# A nanobody against very short patch repair endonuclease

Target, very short patch repair endonuclease from Pseudomonadota: MGMNRSENMRRIRSKNTAPEMAVRRLAHGLGYRYRLHRKDIPGKPDLVFPGRRKVIFIHGCFWHQHPGCREGRPPKSNAAYWLPKLERNIERDKAALAQLAAARWEVLVIWECETKNHEATRQALLDFLGPPHLAGKGQ

Starting nanobody: EVQLVESGGGLVQTGDSLRLSCAASGSNISTISTAWFRQAPGKQRELVARVGLANITNYADFAKVRFTISRDTAKQTVYLQMSSLRPEDTAVYYCAVDVLTVTYWGQGTQVTVSS

The two are predicted to dock like this:
């Protein structure tokens, strides 16, 4: 039973979803409480901590050309399709970052290639969020 | 309004060492990816080194042995320690911070390595 192109494409898209769940599980296991209220917060962050005024973005590298990540390169073919999408994403993110800064939200960005290192991700969560509350007061 | 200011460039001789600094404001460099790039005359800007989550680093092949990226989050400063410099390292060196899809760049600092 061999895989076809449709199955391969689905697996690629599933990889971009798995990093978010890995970070959520780590945050939950550490005792942090978070909300998934993306509609009310600029940029639709993946995790929102309202009581701490902090947000976490978990980005797939495929759509974003961050420095030094080979997985973030768009396909060389179909530039007419991909470049306008990237430009729109950049303008949207600039606006969201300005809104987050104006509202004094602190931002952590975790790239999918970084989530593969669970210990590094765990440490980044502890450093960014500070001590978790055992009584569950942080949201 | 992320702002990056590079310093430490200059004219040095083959075999010398040099440390570049990048002072960052308007962002927390402990929570975002930070990198050094360089651009030699007539060439495209290329990655030199990146430091990301939990201080994990990545280097271009030409930099892997001779250069070290580091950061001091208390001072909000990123460093590039360069050793065994060669004439082909001559370039403008840029600090960059990558937040979501947006990359913020400094003005650059010139490094010139004479024979």
């Amino acid at each position: 039973m061999g895989m076809n192109r449709s199955e391969n494409m689905r697996r690629i898209r599933s990889k971009n979803t798995a990093p978010e769940m890995a970070v959520r599980r780590l945050a939950h296991g550490l005792g942090y409480r978070y909300r998934l209220h993306r509609k009310d917060i600029p940029g639709k962050p993946d995790l929102v901590f309202p009581g701490r005024r902090k947000v976490i973005f978990i980005h797939g590298c495929f759509w974003h050309q961050h420095p030094g990540c080979r997985e973030g390169r768009p396909p060389k073919s179909n530039a007419a399709y991909w470049l306008p999408k990237l430009e729109r994403n950049i303008e949207r993110d600039k606006a969201a970052l300005a809104q987050l800064a104006a509202a004094r939200w602190e931002v952590l960005v975790i790239w999918e290639c970084e989530t593969k290192n669970h210990e590094a991700t765990r440490q980044a969560l502890l450093d960014f969020l500070g001590p978790p509350h055992l009584a569950g007061k942080g949201q | 309004e992320v702002q990056l200011v590079e310093s430490g460039g200059g004219l040095v001789q083959t075999g010398d060492s040099l440390r570049l600094s990048c002072a960052a404001s308007g962002s927390n460099i402990s929570t975002i990816s930070t990198a050094w790039f360089r651009q030699a005359p007539g060439k495209q800007r290329e990655l030199v080194a990146r430091v990301g989550l939990a201080n994990i680093t990545n280097y271009a092949d030409f930099a892997k042995v001779r250069f070290t990226i580091s950061r001091d989050t208390a001072k909000q400063t990123v460093y590039l320690q360069m050793s065994s410099l060669r004439p082909e390292d001559t370039a403008v060196y840029y600090c960059a911070v990558d937040v979501l899809t947006v990359t913020y760049w400094g003005q650059g600092t010139q490094v010139t390595v004479s024979s």

The site spans the target strand around Val107–Trp111, neighbouring Phe57 and His59, a loop at His64–Pro67, and helical surfaces around Asp93 and Ala120. Nanobody CDR1 lies along the strand, CDR2 faces target Glu114 and Ala120, and CDR3 reaches target Phe57, Asp93 and Leu97.

All structures and binding effects here come from computed models of the complex, not from measurement. Numbering is sequential along each chain, not an antibody scheme. Substitutions are always in the nanobody, and each variant is compared with the parent, the best design so far.

## CDR3 and its neighbouring loops

The first variant is p.Gly52Pro/p.Ile56Leu/p.Val99Thr/p.Leu100Phe. Gly52 grazes target Glu114, and Ile56 grazes target Asn117 and Ala120. Val99 rests on target Leu97, while Leu100 packs against target Phe57, His59, Asp93 and Leu97. The variant ranks far lower, with no reliable pose. Proline may strain CDR2, or phenylalanine may crowd the space leucine fills.

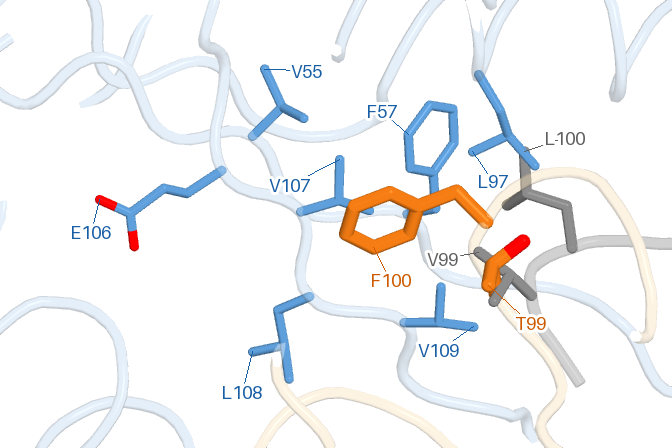
p.Leu100Phe and p.Val99Thr overlaid on the parent's pose near target Phe57, Leu97 and Val109, with old side chains gray, new ones orange and target residues blue. Throughout, dashed lines are the polar contacts of just the one model drawn; some don't hold up in repeat predictions, and the text doesn't count them.

p.Gly52Ile/p.Leu100Glu alters the same glycine beside target Glu114 and the same closely packed leucine. Predicted binding is greatly reduced, and the complex cannot be modelled with confidence. Glutamate would bring a negative charge among hydrophobic groups and close to target Asp93, while isoleucine may not fit where glycine sits.

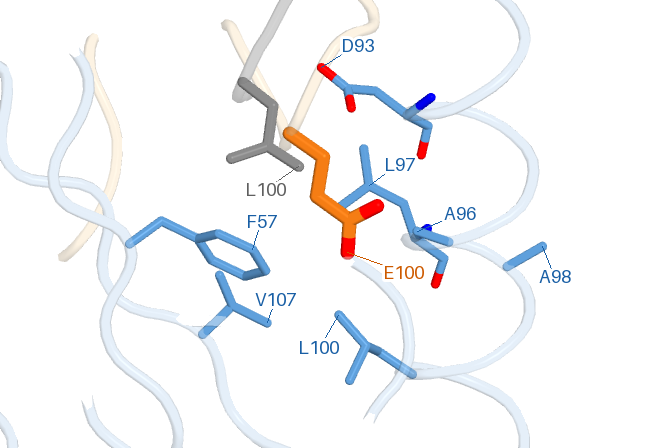
p.Leu100Glu overlaid on the parent's pose near target Phe57, Asp93 and Leu97.

In p.Ser33Thr/p.Asp98Ser/p.Val99Pro/p.Tyr104Trp, Ser33 and Asp98 start in light contact with target Pro67 and Trp111, and Asp98 also with His66. Val99 packs on target Leu97, which Tyr104 only brushes. The modelled interaction gets weaker. Thr33 hydrogen-bonds to target His66 and Trp111, Ser98 meets Pro67, and Pro99 and Trp104 both lie on Leu97. However, nanobody Arg50 loses its packing on target Pro67 and its salt bridge to Glu114, which may offset these gains.

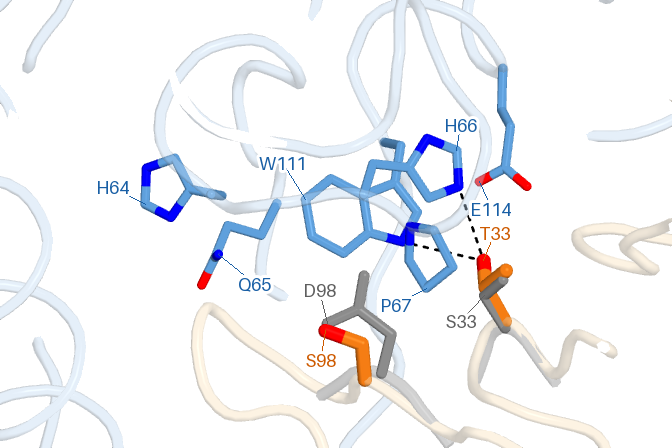
p.Ser33Thr and p.Asp98Ser beside target His66, Pro67 and Trp111.

Next is p.Thr31Phe/p.Ala35Trp/p.Leu53Val/p.Leu100Asn. Thr31 hydrogen-bonds to the backbone of target Val107 and Val109 and packs on Leu108 and Phe128, while Ala35 skims target Pro67. Leu53 nestles among target Ile110, Glu114, Ala120, Thr121 and Ala124, and Leu100 sits against target Phe57 and Leu97. This is a much poorer predicted binder, without a dependable pose. Losing a hydroxyl, adding bulk and trimming hydrophobic contacts could each contribute.

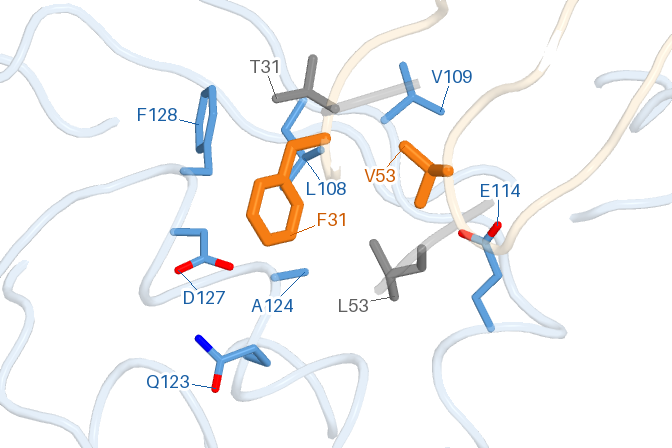
p.Thr31Phe and p.Leu53Val near target Leu108, Glu114, Ala124 and Phe128.

p.Gly52Leu/p.Leu100Ile/p.Val102Ile/p.Tyr104Phe revisits Gly52 near target Glu114 and Leu100 against target Phe57. Val102 packs on target Asp93 and Lys94, and Tyr104 brushes target Leu97. The combination is predicted to be strongly deleterious, and no trustworthy pose emerges. The CDR3 changes are chemically mild, so shape may matter there, or leucine may be too large for position 52.

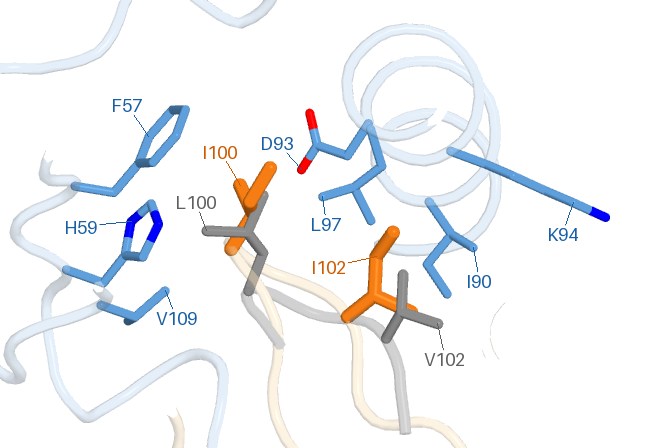
p.Leu100Ile and p.Val102Ile near target Phe57, Asp93, Lys94 and Leu97.

## Around target Ile110 and Trp111

p.Leu53Ile/p.Asp98Ala changes the leucine lodged between target Ile110 and Ala124 and the aspartate that skims target His66, Pro67 and Trp111. Predicted binding is improved, and this variant becomes the parent. Ile53 keeps all of leucine's contacts, including a backbone hydrogen bond to target Glu114, and Ala98 packs on target Trp111. Nanobody Val99 gains target Val109, and the backbone of nanobody Leu100 bonds to target His59.

Meanwhile, nanobody Thr101 leaves target His64, and nanobody Arg50 trades target Pro67 and its salt bridge for packing on His66, so that salt bridge appears dispensable. The loops may simply settle more snugly, but neither substitution can be credited alone.

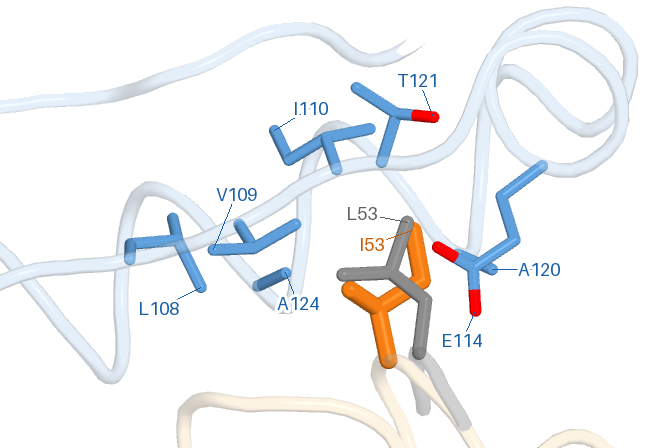
p.Leu53Ile among target Ile110, Glu114, Ala120, Thr121 and Ala124.

In p.Ser33Phe/p.Arg50Thr/p.Ala98Met/p.Leu100Tyr, Ser33 and Ala98 start beside target Trp111, Arg50 on target His66, and Leu100 on target Phe57, Asp93 and Leu97. The variant ranks far below the parent, and its pose shifts. Phe33 and Met98 pack on target Trp111, Thr50 has no stable partner, and Tyr100 reaches target Gly43 but loses Leu97. Nanobody Asn28 now bonds to target Trp105 and Val107, while nanobody Thr31 loses its hydrogen bonds to the strand. The added bulk plausibly pushes CDR1 out of register.

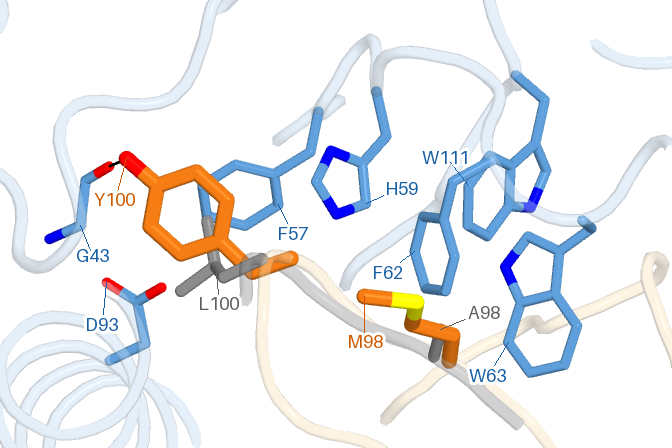
p.Leu100Tyr and p.Ala98Met near target Gly43, Phe57, Asp93 and Trp111.

p.Ile53Lys/p.Thr103Phe replaces the isoleucine packed among target Ile110, Ala120 and Ala124, along with a threonine that has no lasting target contact. The modelled interaction gets much weaker, leaving no credible pose. Although target Glu114 is close, a charged lysine probably suits this largely nonpolar recess badly. An effect of Phe103 cannot be excluded.

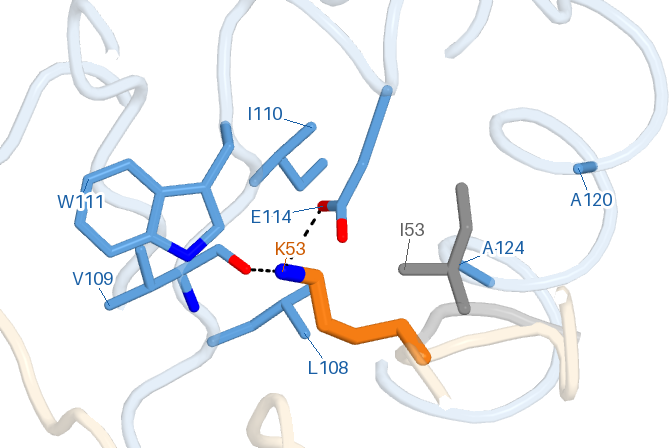
p.Ile53Lys near target Ile110, Glu114, Ala120 and Ala124.

p.Ile32Tyr/p.Ser33Met/p.Ile56Val/p.Ala98Asp touches all three loops. Ile32 grazes target Val107 and Val109, Ser33 grazes target Trp111, Ile56 packs on target Ala120, and Ala98 on target Trp111. The result is a better predicted binder, and all four substitutions carry forward. Tyr32 packs on both target valines, Met33 spans target Trp111 and Glu114, and the restored Asp98 packs on Trp111. Val56 makes only slight contact, while nanobody Ala54 gains target Gln123.

Nanobody Val99, Leu100 and Val102 respectively lose contact with target Val109, the hydrogen bond to His59, and contact with Leu97. Fuller CDR1 packing may outweigh these losses. Alanine is evidently not required at position 98.

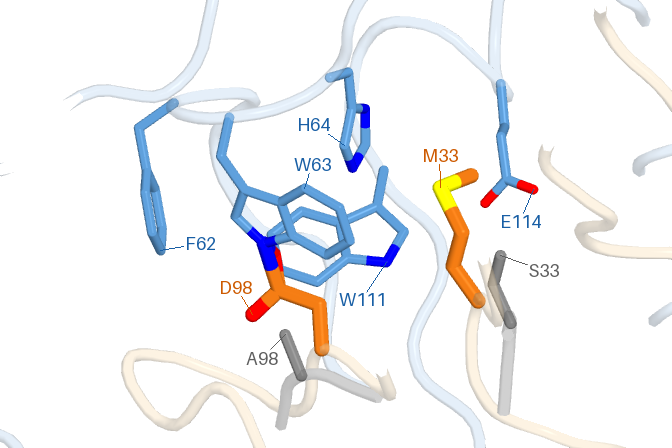
p.Ala98Asp and p.Ser33Met near target His64, Trp111 and Glu114.

## The CDR3 tip and the CDR2 flank

p.Leu100Ser/p.Val102Ala shortens two side chains. Leu100 packs on target Phe57, His59, Asp93 and Leu97, and Val102 now lies on target Ile90 and Lys94. Predicted binding is sharply reduced, and the nanobody's placement becomes uncertain. The smaller residues probably leave nonpolar target surface uncovered.

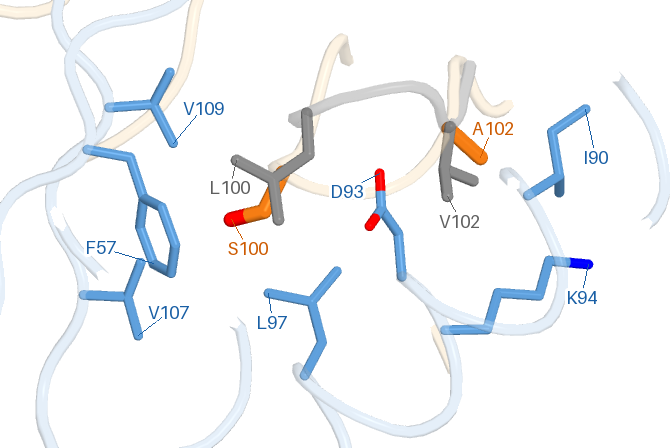
p.Leu100Ser and p.Val102Ala overlaid on the parent's pose near target Phe57, Ile90, Lys94 and Leu97.

p.Gly52Met/p.Val56Ala involves two marginal contacts, Gly52 with target Glu114 and Val56 with target Asn117 and Ala120. The pair is predicted to be highly deleterious, with no convincing pose. Such light contacts do not explain the loss. Glycine may provide clearance or a backbone shape that CDR2 needs, consistent with the earlier variants at position 52, though Ala56 could also contribute.

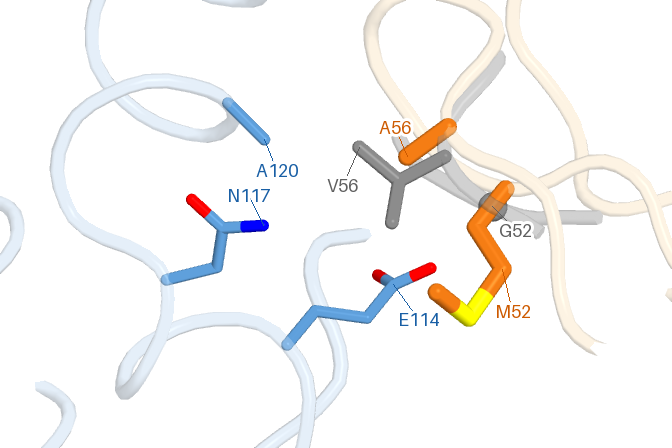
p.Gly52Met and p.Val56Ala beside target Glu114, Asn117 and Ala120.

With p.Val56Phe/p.Leu100Asp, the residues replaced are the valine skimming target Ala120 and the leucine against target Phe57 and Leu97. This variant ranks much lower and yields no reliable complex. Aspartate would sacrifice hydrophobic packing and could repel target Asp93. The effect of Phe56 cannot be separated from this.

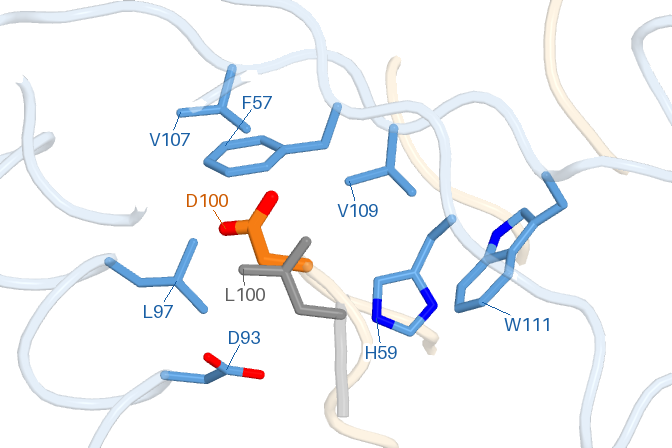
p.Leu100Asp overlaid on the parent's pose near target Phe57, His59, Asp93 and Leu97.

p.Met33Asp/p.Val56Phe/p.Asp98Met/p.Leu100His changes Met33 and Asp98, both on target Trp111, together with Val56 near target Ala120 and Leu100 on target Phe57. It is a far poorer predicted binder, and its pose is unresolved. Asp33 would put a negative charge near target Glu114, and a polar histidine ring is probably an awkward replacement for leucine.

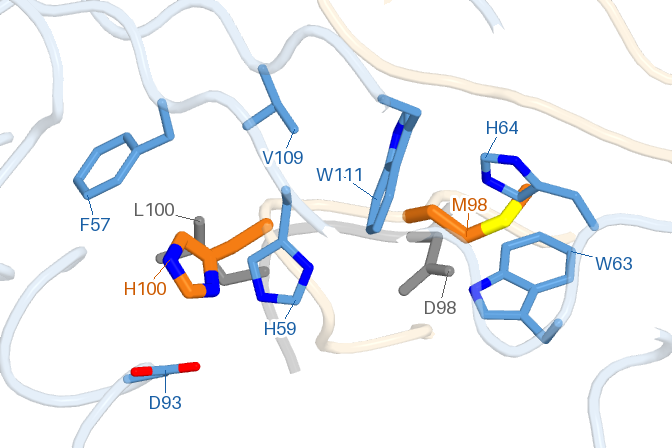
p.Leu100His and p.Asp98Met overlaid on the parent's pose near target Phe57, His59, Asp93 and Trp111.

## The target strand and the Asp93 helix

In p.Tyr32Val/p.Asn58Ser, Tyr32 starts out packed on target Val107 and Val109, while Asn58 has no consistent partner. Predicted binding is essentially unchanged, and the parent is retained. Val32 only brushes target Val109, and Ser58 picks up target Pro67. Either the tyrosine's packing adds little or the new contact compensates for it.

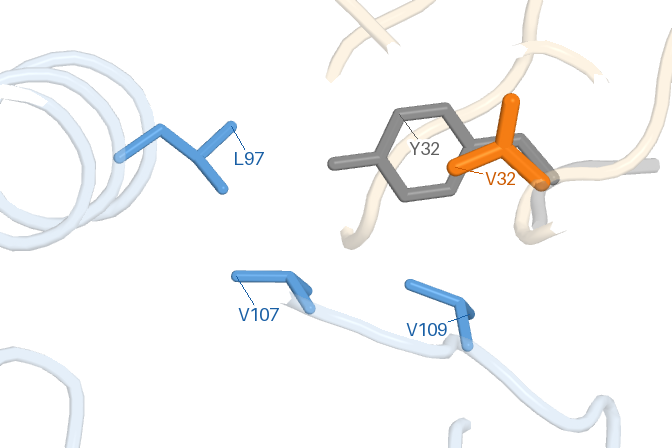
p.Tyr32Val near target Leu97, Val107 and Val109.

p.Tyr32Phe/p.Ile53Tyr/p.Ala96Ser/p.Thr101Val alters Tyr32 on the target valines, Ile53 in the recess by target Ile110, and Ala96, which makes no steady contact. Thr101 packs on target Ile90 and Asp93 and hydrogen-bonds to Asp93 and the Asn89 backbone. The modelled interaction is far weaker, with no well-defined pose. Tyrosine may overfill the recess, and valine lacks threonine's hydrogen-bonding hydroxyl.

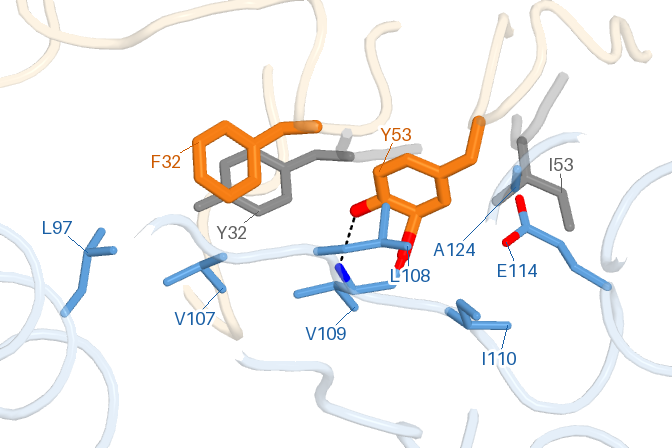
p.Ile53Tyr and p.Tyr32Phe near target Val107, Val109, Ile110 and Ala124.

p.Ala54Met/p.Thr101Val pairs that same threonine, bonded to target Asn89 and Asp93, with the alanine resting on target Ala120 and Gln123. Predicted binding falls steeply, and no pose can be trusted. Valine nearly matches threonine in shape, which points to the missing hydroxyl, although Met54 may also crowd the target helix.

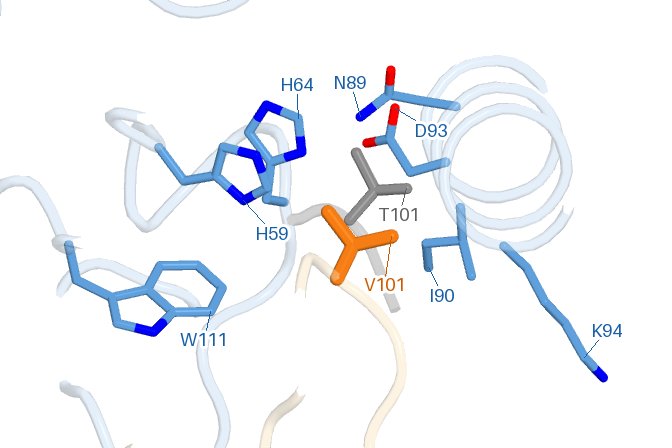
p.Thr101Val near target Asn89, Ile90 and Asp93.

p.Thr31Ile/p.Leu100Ile replaces Thr31, which bonds to the target strand and packs on Leu108 and Phe128, and Leu100, set against target Phe57, His59, Asp93 and Leu97. The variant ranks far lower. Ile100 keeps the same partners, but Ile31 retains only target Phe128. Nanobody Tyr32 gains a hydrogen bond to the target Val107 backbone while losing Val109. Nanobody Thr101 loses its backbone bond to target Asp93, and nanobody Val102 leaves target Ile90. Broken strand pairing is a likely cause, though branching at position 100 may also displace CDR3.

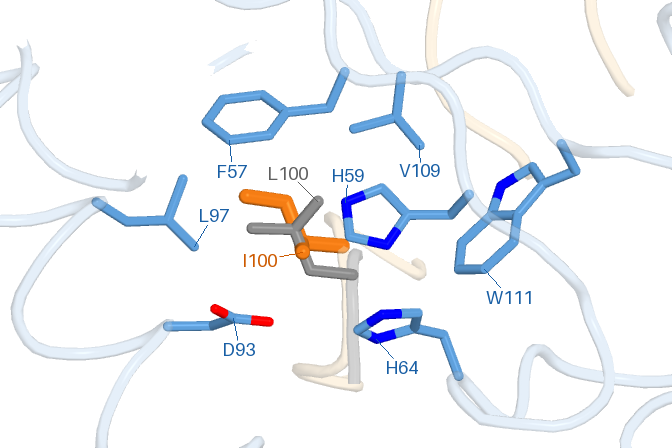
p.Leu100Ile among target Phe57, His59, Asp93 and Leu97.

## The interface as a whole

The best design is p.Ile32Tyr/p.Ser33Met/p.Leu53Ile/p.Ile56Val relative to the start. It ranks higher than the starting nanobody, and its interface is predicted with confidence.

Final nanobody: EVQLVESGGGLVQTGDSLRLSCAASGSNISTYMTAWFRQAPGKQRELVARVGIANVTNYADFAKVRFTISRDTAKQTVYLQMSSLRPEDTAVYYCAVDVLTVTYWGQGTQVTVSS

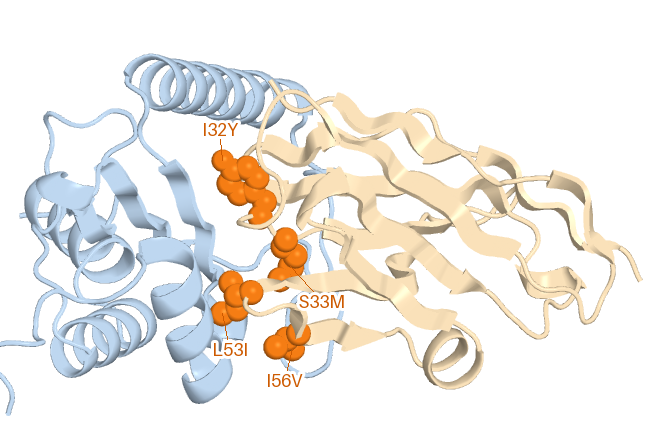
The final complex, with the target pale blue, the nanobody pale orange and the side chains that differ from the start as orange spheres.

Every variant carries several substitutions, so preferences at single positions are inferences. The predictions favor four anchors in the nanobody. Thr31 supplies a small hydroxyl-bearing side chain and backbone pairing along target Val107–Val109. Position 53 takes a medium aliphatic residue, isoleucine or leucine, between target Ile110 and Ala124. Leu100 fits against target Phe57, His59 and Leu97, and Thr101 hydrogen-bonds to target Asn89 and Asp93.

Around these, the models favor glycine at 52 and accommodate methionine at 33 over target Trp111, alanine or aspartate at 98, and tyrosine or valine at 32. They argue against a side chain at 52, charge or aromatic bulk at 53, and nonpolar replacements for either threonine. Leu100 is best left alone, since every variant that replaces it, even with isoleucine, is a much poorer predicted binder.